# Designing a minibinder for dTDP-4-dehydrorhamnose reductase

Target, *Lactobacillus* dTDP-4-dehydrorhamnose reductase: MVYLSTDYVFDGQGTTPWEPDFKGYKPLNVYGETKLGGEEAVANTLDKYFIVRIAWVFGVNGSNFIKTMLKVGSNHDEVKVVSDQVGTPTYTFDLARLLVDMIETDKYGYYHATNAELPASEGNHDENGTKTGYISWYDFTKEIYRQAGYKTKVTPVTTEEYGLSKAVRPFNSRLDKSKLEENGFKPLPTWPDAISRYLDILKDDGFFDELGK

Starting binder: YMSFADLRDEYEEQYGELMRFMRDNENSDSREDLIEMLSMFIDLENMLEQLFMMYDDMMGDMDDEDDPEEMLEFLEEAEELLNELERQITER

Modelled complex:
């Protein structure tokens, strides 16, 4: 059994990446409560399962953050983006490869899977001035625009300043993925690599032609 | 067209069928097909998360800024993706 879950099962606080076997659950919202309930149902009913928590998902189908920012950036001189929520994104194609690898094994249990953070030495400074390979939505947007050739100005704002969603969202979406390699699974590629491959697909599918690009 | 509850119920049914198919074919030559179907299924789950968050916002208060047309657009996109997934599973 493969069950996809969420970082919303945790309280979304602190700056330490969440470990897959940490049991101090404190769901942020009704969605997180629902997914945690599903995790518990699977673990209590089955002996053989993979519970894989993910965050910041994007893919070729449907709407997502990357598509939204490409559309908004195409017709605005400036965008304001939350800079105090930190994690890494998850490209559905990269995740799907991992899930197929997992079902070929008996390495059951809890895992976290997102596209890999950069080494801290190559990363940006977070809101506390600490150098990190994890990113905010603001950092993510800057790299999306850099790779897409957009000149749009990106202005960082806090969650409080942004103020649009009523659902509580995590400040800390950092998922520790080290258990993947420890159990012999190839991790997902880095998040900038995923952007590059994803933007090529959007270009080939005519996404930018629809925007007049 | 489907309501959100109908779409969620059909999603759970198709997810169960895909998981059974994957288990029954874990050493299949169709690895690329499995990856493609899983990636579509993960996209669908993300769309359902977005719809759930929008629905939760609407049920949580009386905010005029909620856009029912946006929710309908997501439902239509999710239904189309689910229909394509059903088609691919049936062909296997």
């Amino acid at each position: 059994m493969v069950y996809l879950s969420t970082d919303y099962v945790f309280d979304g606080q602190g700056t330490t990446p969440w470990e897959p076997d940490f049991k101090g659950y404190k769901p942020l919202n009704v969605y997180g409560e629902t997914k945690l309930g599903g995790e518990e149902a699977v673990a209590n009913t089955l002996d053989k399962y993979f519970i894989v928590r993910i965050a910041w998902v994007f893919g070729v189908n449907g709407s997502n953050f990357i598509k939204t920012m490409l559309k908004v950036g195409s017709n605005h001189d400036e965008v304001k983006v939350v800079s105090d929520q930190v994690g890494t994104p998850t490209y559905t194609f990269d995740l799907a490869r991992l899930l197929v690898d997992m079902i070929e094994t008996d390495k059951y249990g809890y895992y976290h899977a997102t596209n890999a953070e950069l080494p801290a030495s190559e990363g940006n400074h977070d809101e506390n001035g600490t150098k990190t390979g994890y990113i905010s939505w603001y950092d993510f947007t800057k790299e999306i625009y850099r790779q897409a050739g957009y000149k749009t100005k990106v202005t960082p704002v806090t969650t409080e300043e942004y103020g649009l969603s009523k659902a509580v969202r995590p400040f800390n979406s950092r998922l520790d993925k080290s258990k993947l390699e420890e159990n012999g699974f190839k991790p997902l590629p880095t998040w900038p690599d995923a952007i590059s491959r994803y933007l090529d697909i959007l270009k080939d599918d005519g996404f930018f032609d629809e925007l007049g690009k | 067209y489907m309501s959100f509850a109908d779409l969620r119920d059909e999603y759970e049914e198709q997810y169960g069928e895909l998981m059974r198919f994957m288990r029954d074919n874990e050493n299949s030559d169709s690895r690329e097909d499995l990856i493609e179907m899983l990636s579509m299924f993960i996209d669908l789950e993300n769309m359902l998360e977005q719809l759930f968050m929008m629905y939760d916002d609407m049920m949580g208060d009386m905010d005029d800024e909620d856009d029912p047309e946006e929710m309908l657009e997501f439902l239509e996109e999710a239904e189309e993706l689910l229909n394509e997934l059903e088609r691919q599973i049936t062909e296997r």

All structures and binding outcomes here are computed predictions, not measurements.

## The hydrophobic contacts of helices 1 and 2

Does Y15I+I35W+F52W+M53T improve on the starting binder? Its Tyr15 touches target Val2, Ile35 meets target Phe93, Ala96, Arg97 and Val100, Phe52 covers target Val30 and Tyr31, and Met53 reaches target Tyr8, Tyr31 and Ala167. No, predicted binding falls sharply. The mutant cannot be placed reliably on the target. Two bulky tryptophans may crowd the interface, but no single mutation can be blamed.

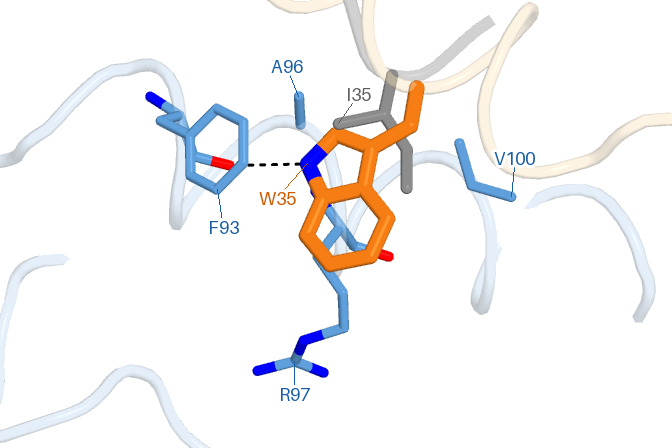
I35W near target Phe93, Ala96, Arg97 and Val100, with the old side chain gray, the new one orange and target residues blue. In every panel, a dashed line is a polar contact in that particular model; the description keeps to bonds found in a majority of the models.

Would Y15Q+M19V+L38M hurt the grip, given that binder Tyr15 and Met19 touch target Val2, and Leu38 touches target Ala96 and Leu99? No, modelled binding holds steady. Positions 15 and 19 largely let go, while Met38 adds target Val100, perhaps compensating.

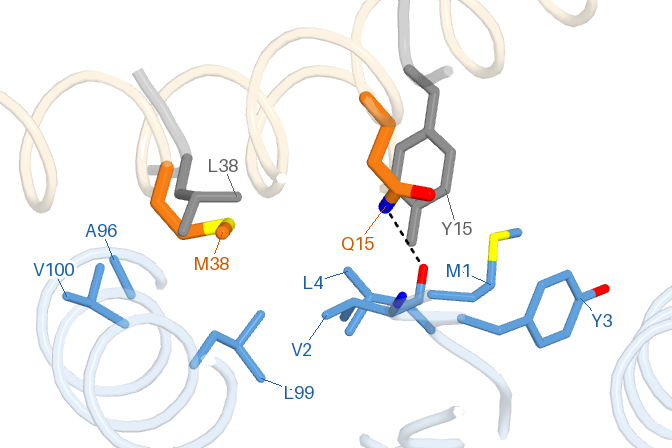
L38M and Y15Q near target Val2, Ala96, Leu99 and Val100.

What happens when F52G strips the ring from target Val30 and Tyr31? Predicted binding stays put. Glycine makes no lasting contact, so the phenylalanine apparently contributed little overall.

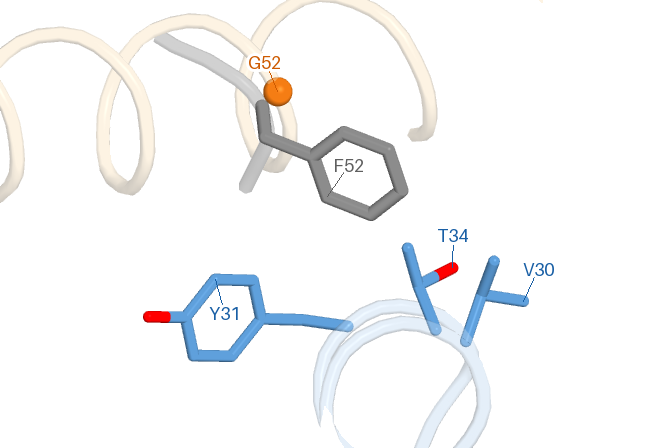
F52G near target Val30, Tyr31 and Thr34.

Does Y15F help, removing the hydroxyl from a residue that hydrogen-bonds to target Val2's backbone? No, computed binding is on a par. The ring still touches Val2, and the lost bond seems dispensable. The starting binder remains the working design.

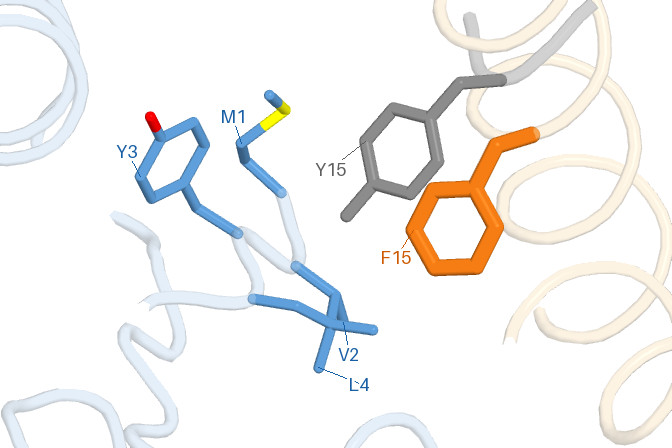
Y15F near target Met1, Val2, Tyr3 and Leu4.

Would F52Y weaken the hold by adding a hydroxyl to the ring against target Val30 and Tyr31? No, it is predicted to improve it, and this mutant becomes the working design. Tyr52 keeps both contacts and reaches target Thr34, whose polar side chain may suit the hydroxyl.

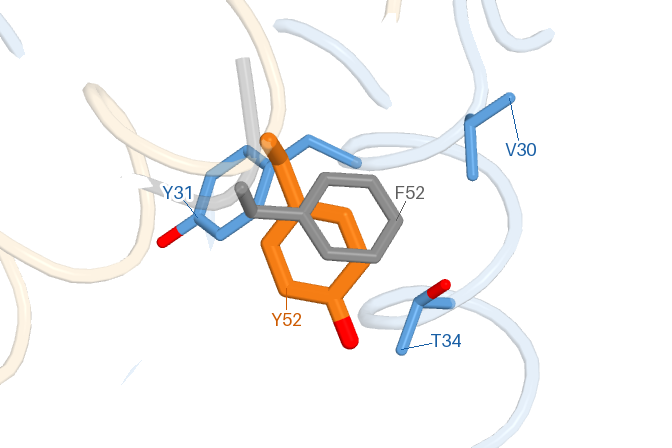
F52Y near target Val30, Tyr31 and Thr34.

## Helix 2 and the adjoining loop

What happens with S39V+E49R+D56E+G60L? Binder Ser39 touches target Thr92, Glu49 meets target Tyr8 and Tyr31, Asp56 meets target Val30 and Ala167, and Gly60 grazes target Lys166. Predicted binding goes up, and all four mutations enter the working design.

Val39 adds target Phe93, Arg49 keeps the same partners, and Leu60 rests against Lys166. The longer Glu56 reaches target Asn29 and hydrogen-bonds to Val30's backbone. Fuller surface coverage probably helps, though the credit cannot be divided.

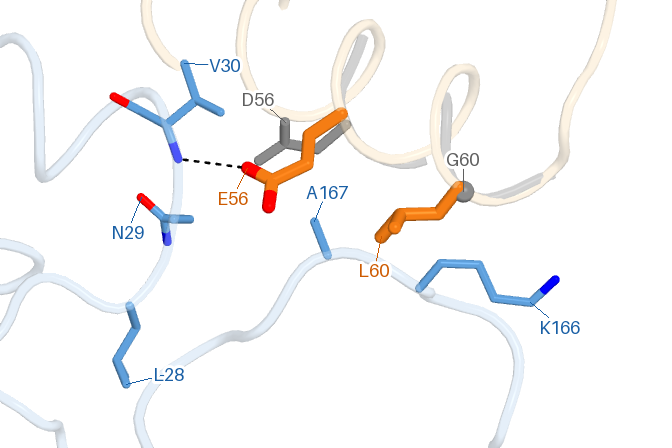
D56E and G60L near target Asn29, Val30, Lys166 and Ala167.

Is E10D+L38H+M53L an improvement? Binder Glu10 brushes target Gly62 and Ser63, Leu38 touches target Ala96 and Leu99, and Met53 spans target Tyr8, Asn29, Ala167 and Arg169. No, modelled binding is comparable. Asp10 loses touch and Leu53 keeps only Tyr8 and Arg169, while His38 adds target Val100, possibly offsetting the losses.

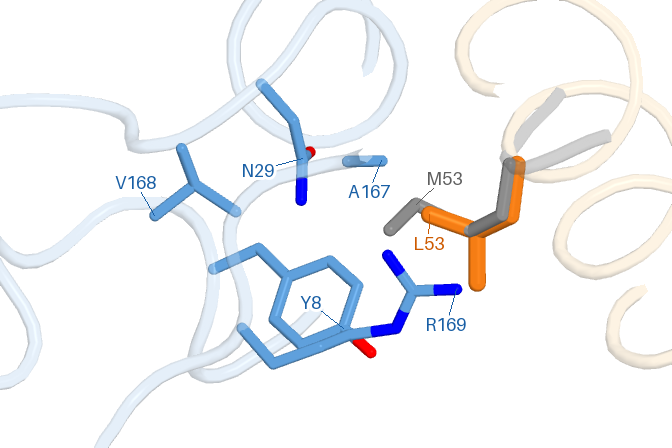
M53L near target Tyr8, Asn29, Ala167 and Arg169.

Would D43S+E56N+L60K loosen the grip? Binder Asp43 hydrogen-bonds to target Asn61, Glu56 bonds to target Val30's backbone, and Leu60 lies against target Lys166. No, binding is expected to hold. Ser43 and Asn56 lose those bonds, but Lys60 gains one to Lys166's backbone, which may partly compensate.

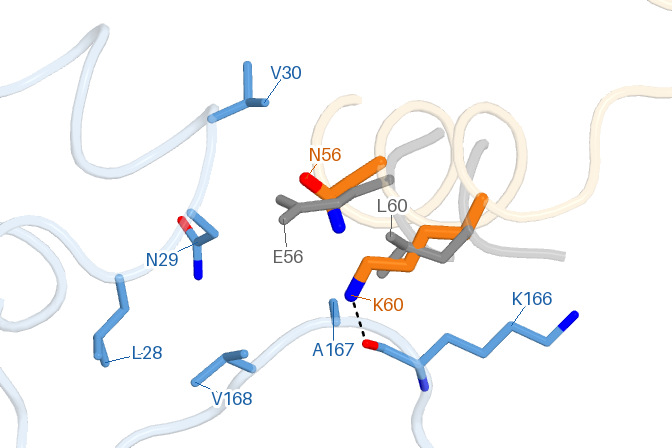
E56N and L60K near target Asn29, Val30, Lys166 and Ala167.

What does Y52M do, replacing the ring against target Val30, Tyr31 and Thr34? Predicted binding goes down, so Tyr52 stays. Methionine touches the same residues, but binder Glu79 loses its hydrogen bond to Thr34. A rigid ring with a polar tip may organize this patch better than a flexible chain.

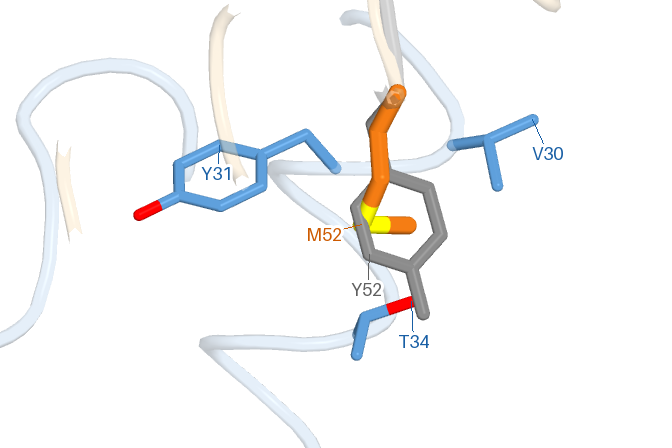
Y52M near target Val30, Tyr31 and Thr34.

Does D61M improve binding by replacing the aspartate paired with target Lys166? No, the prediction is about the same. Met61 leans on the lysine instead, suggesting that nonpolar contact can stand in for this salt bridge.

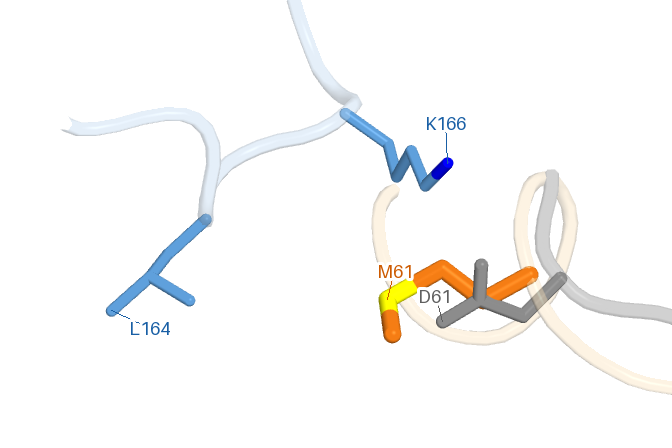
D61M near target Leu164 and Lys166.

## The central pocket and its flanks

Would I42W hurt, given that binder Ile42 nestles among target Leu4, Thr92, Leu95 and Ala96? Yes, it is predicted to weaken binding and is set aside. Tryptophan adds target Leu99, but binder Ile35 loses target Arg97 and Val39 loses Thr92. The large ring probably displaces its neighbours, so an extra contact need not mean a better fit.

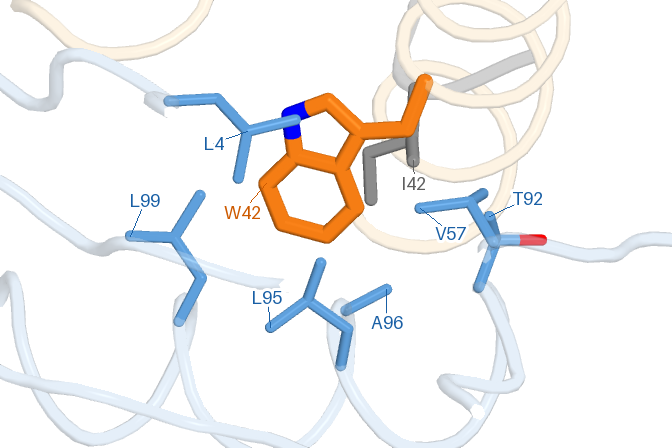
I42W near target Leu4, Thr92, Leu95, Ala96 and Leu99.

What happens with R31L+I35T+E56R+D57M? Binder Arg31 pairs with target Asp101, Ile35 touches target Phe93 and Arg97, and Glu56 and Asp57 hydrogen-bond to the target backbone at Val30, Lys166 and Ala167. Modelled binding goes down, and the working design stands.

Thr35 keeps its partners, but the salt bridge and those backbone bonds disappear. Arg56 now touches target Val168, and Met57 only Ala167. Losing several polar anchors together is a plausible cause.

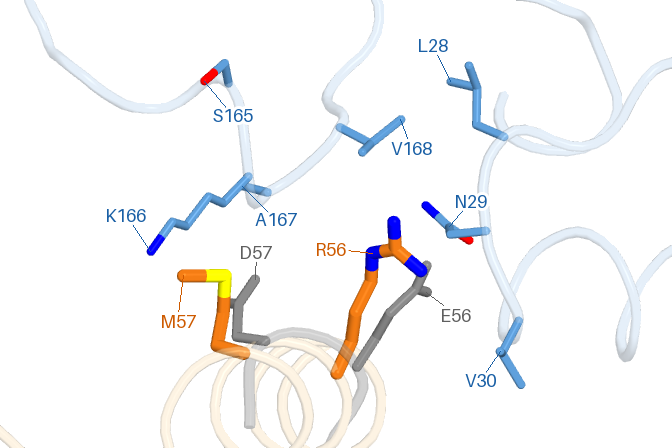
E56R and D57M near target Asn29, Val30, Lys166, Ala167 and Val168.

Does M47D help where the binder's methionine touches target Asn61? No, computed binding is level. Asp47 only skims target Gly62 and Ser63, while binder Glu10 gains a hydrogen bond to Ser63. The methionine seems nonessential.

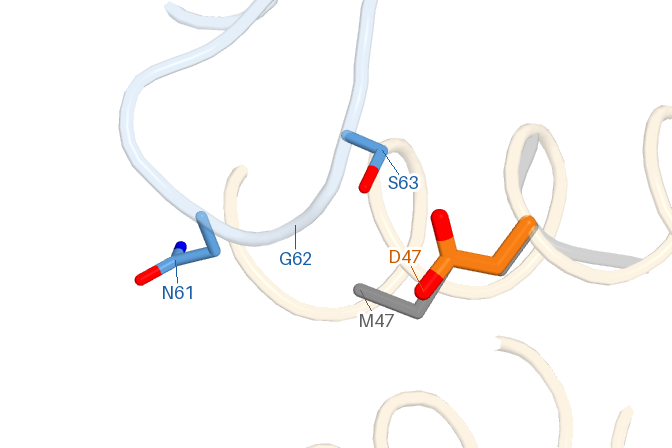
M47D near target Asn61, Gly62 and Ser63.

Would F41Y, on the ring touching target Leu4, weaken the hold? No, predicted binding is steady. Tyr41 keeps that contact, and its hydroxyl finds no evident target partner, as might be expected beside a leucine. Phe41 stays.

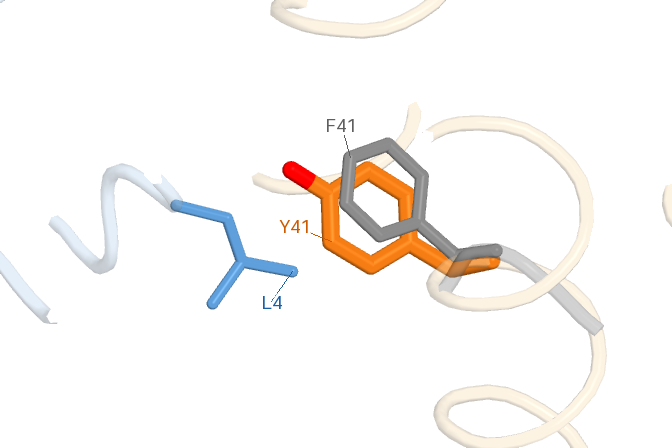
F41Y near target Leu4.

## Helix 3 and nearby helix 2 contacts

What happens with F41H+R49M+E79R+E86D? Binder Phe41 touches target Leu4, while Arg49, Glu79 and Glu86 hydrogen-bond to target Tyr8, Thr34 and Leu4's backbone, respectively. Predicted binding drops, and none is kept.

All three bonds vanish, although Met49 still touches Tyr8 and Tyr31. His41 and the shorter Asp86 scarcely reach the target's first strand, and Arg79 brings positive charge near target Lys35. Any of these could contribute.

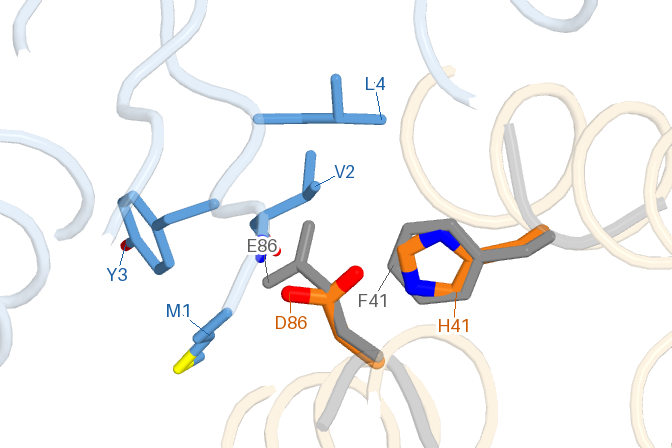
E86D and F41H near target Met1, Val2, Tyr3 and Leu4.

Does Q50M+E76Q+I89L improve binding? Binder Gln50 hydrogen-bonds to target Ser63's backbone, while Glu76 and Ile89 have no lasting target contact. Yes, predicted binding improves, and the mutant becomes the working design.

Met50 rests against Ser63, which now hydrogen-bonds to binder Glu10. Gln76 stays clear of the target, and Leu89 grazes target Ile103. These modest shifts do not clearly explain the gain.

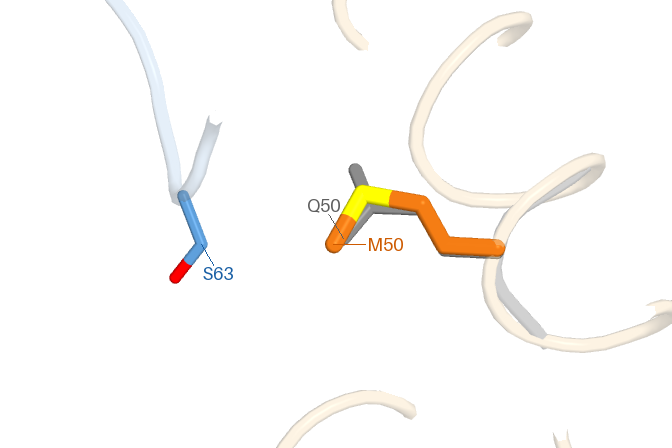
Q50M near target Ser63.

## What the target wants from a binder

The best design overall combines F52Y, S39V+E49R+D56E+G60L and Q50M+E76Q+I89L, and is predicted to bind far better than the start.

Final binder: YMSFADLRDEYEEQYGELMRFMRDNENSDSREDLIEMLVMFIDLENMLRMLYMMYEDMMLDMDDEDDPEEMLEFLQEAEELLNELERQLTER

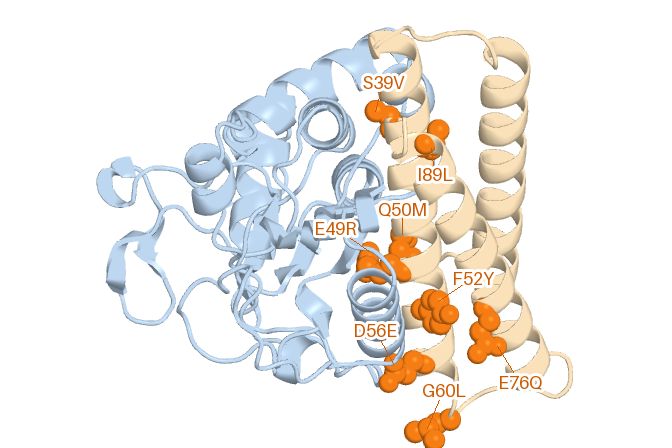
The final complex, with the target pale blue, the binder pale orange and side chains that differ from the start as orange spheres.

The predictions favor a binder whose second helix carries the interface. Moderately sized nonpolar residues at 35, 39 and 42 cover the target surface around Thr92, Phe93 and Ala96, while an aromatic at 41 meets target Leu4. The clearest single preference is tyrosine at 52, against target Val30, Tyr31 and Thr34. Met50 and Leu60 also belong to favored combinations, though neither was tested alone.

Around these, the predictions favor polar residues long enough to reach their partners, on evidence from grouped mutations. Binder Arg31 pairs with target Asp101, Arg49 bonds to target Tyr8, Glu79 bonds to target Thr34, and Glu56, Asp57 and Glu86 engage the target backbone. Binder positions 15, 38, 47 and 61 appear more forgiving.

The changes to avoid, by these predictions, are tryptophan at 42, methionine in place of Tyr52, the loss of several polar anchors at once and, less certainly, positive charge at 79 beside target Lys35.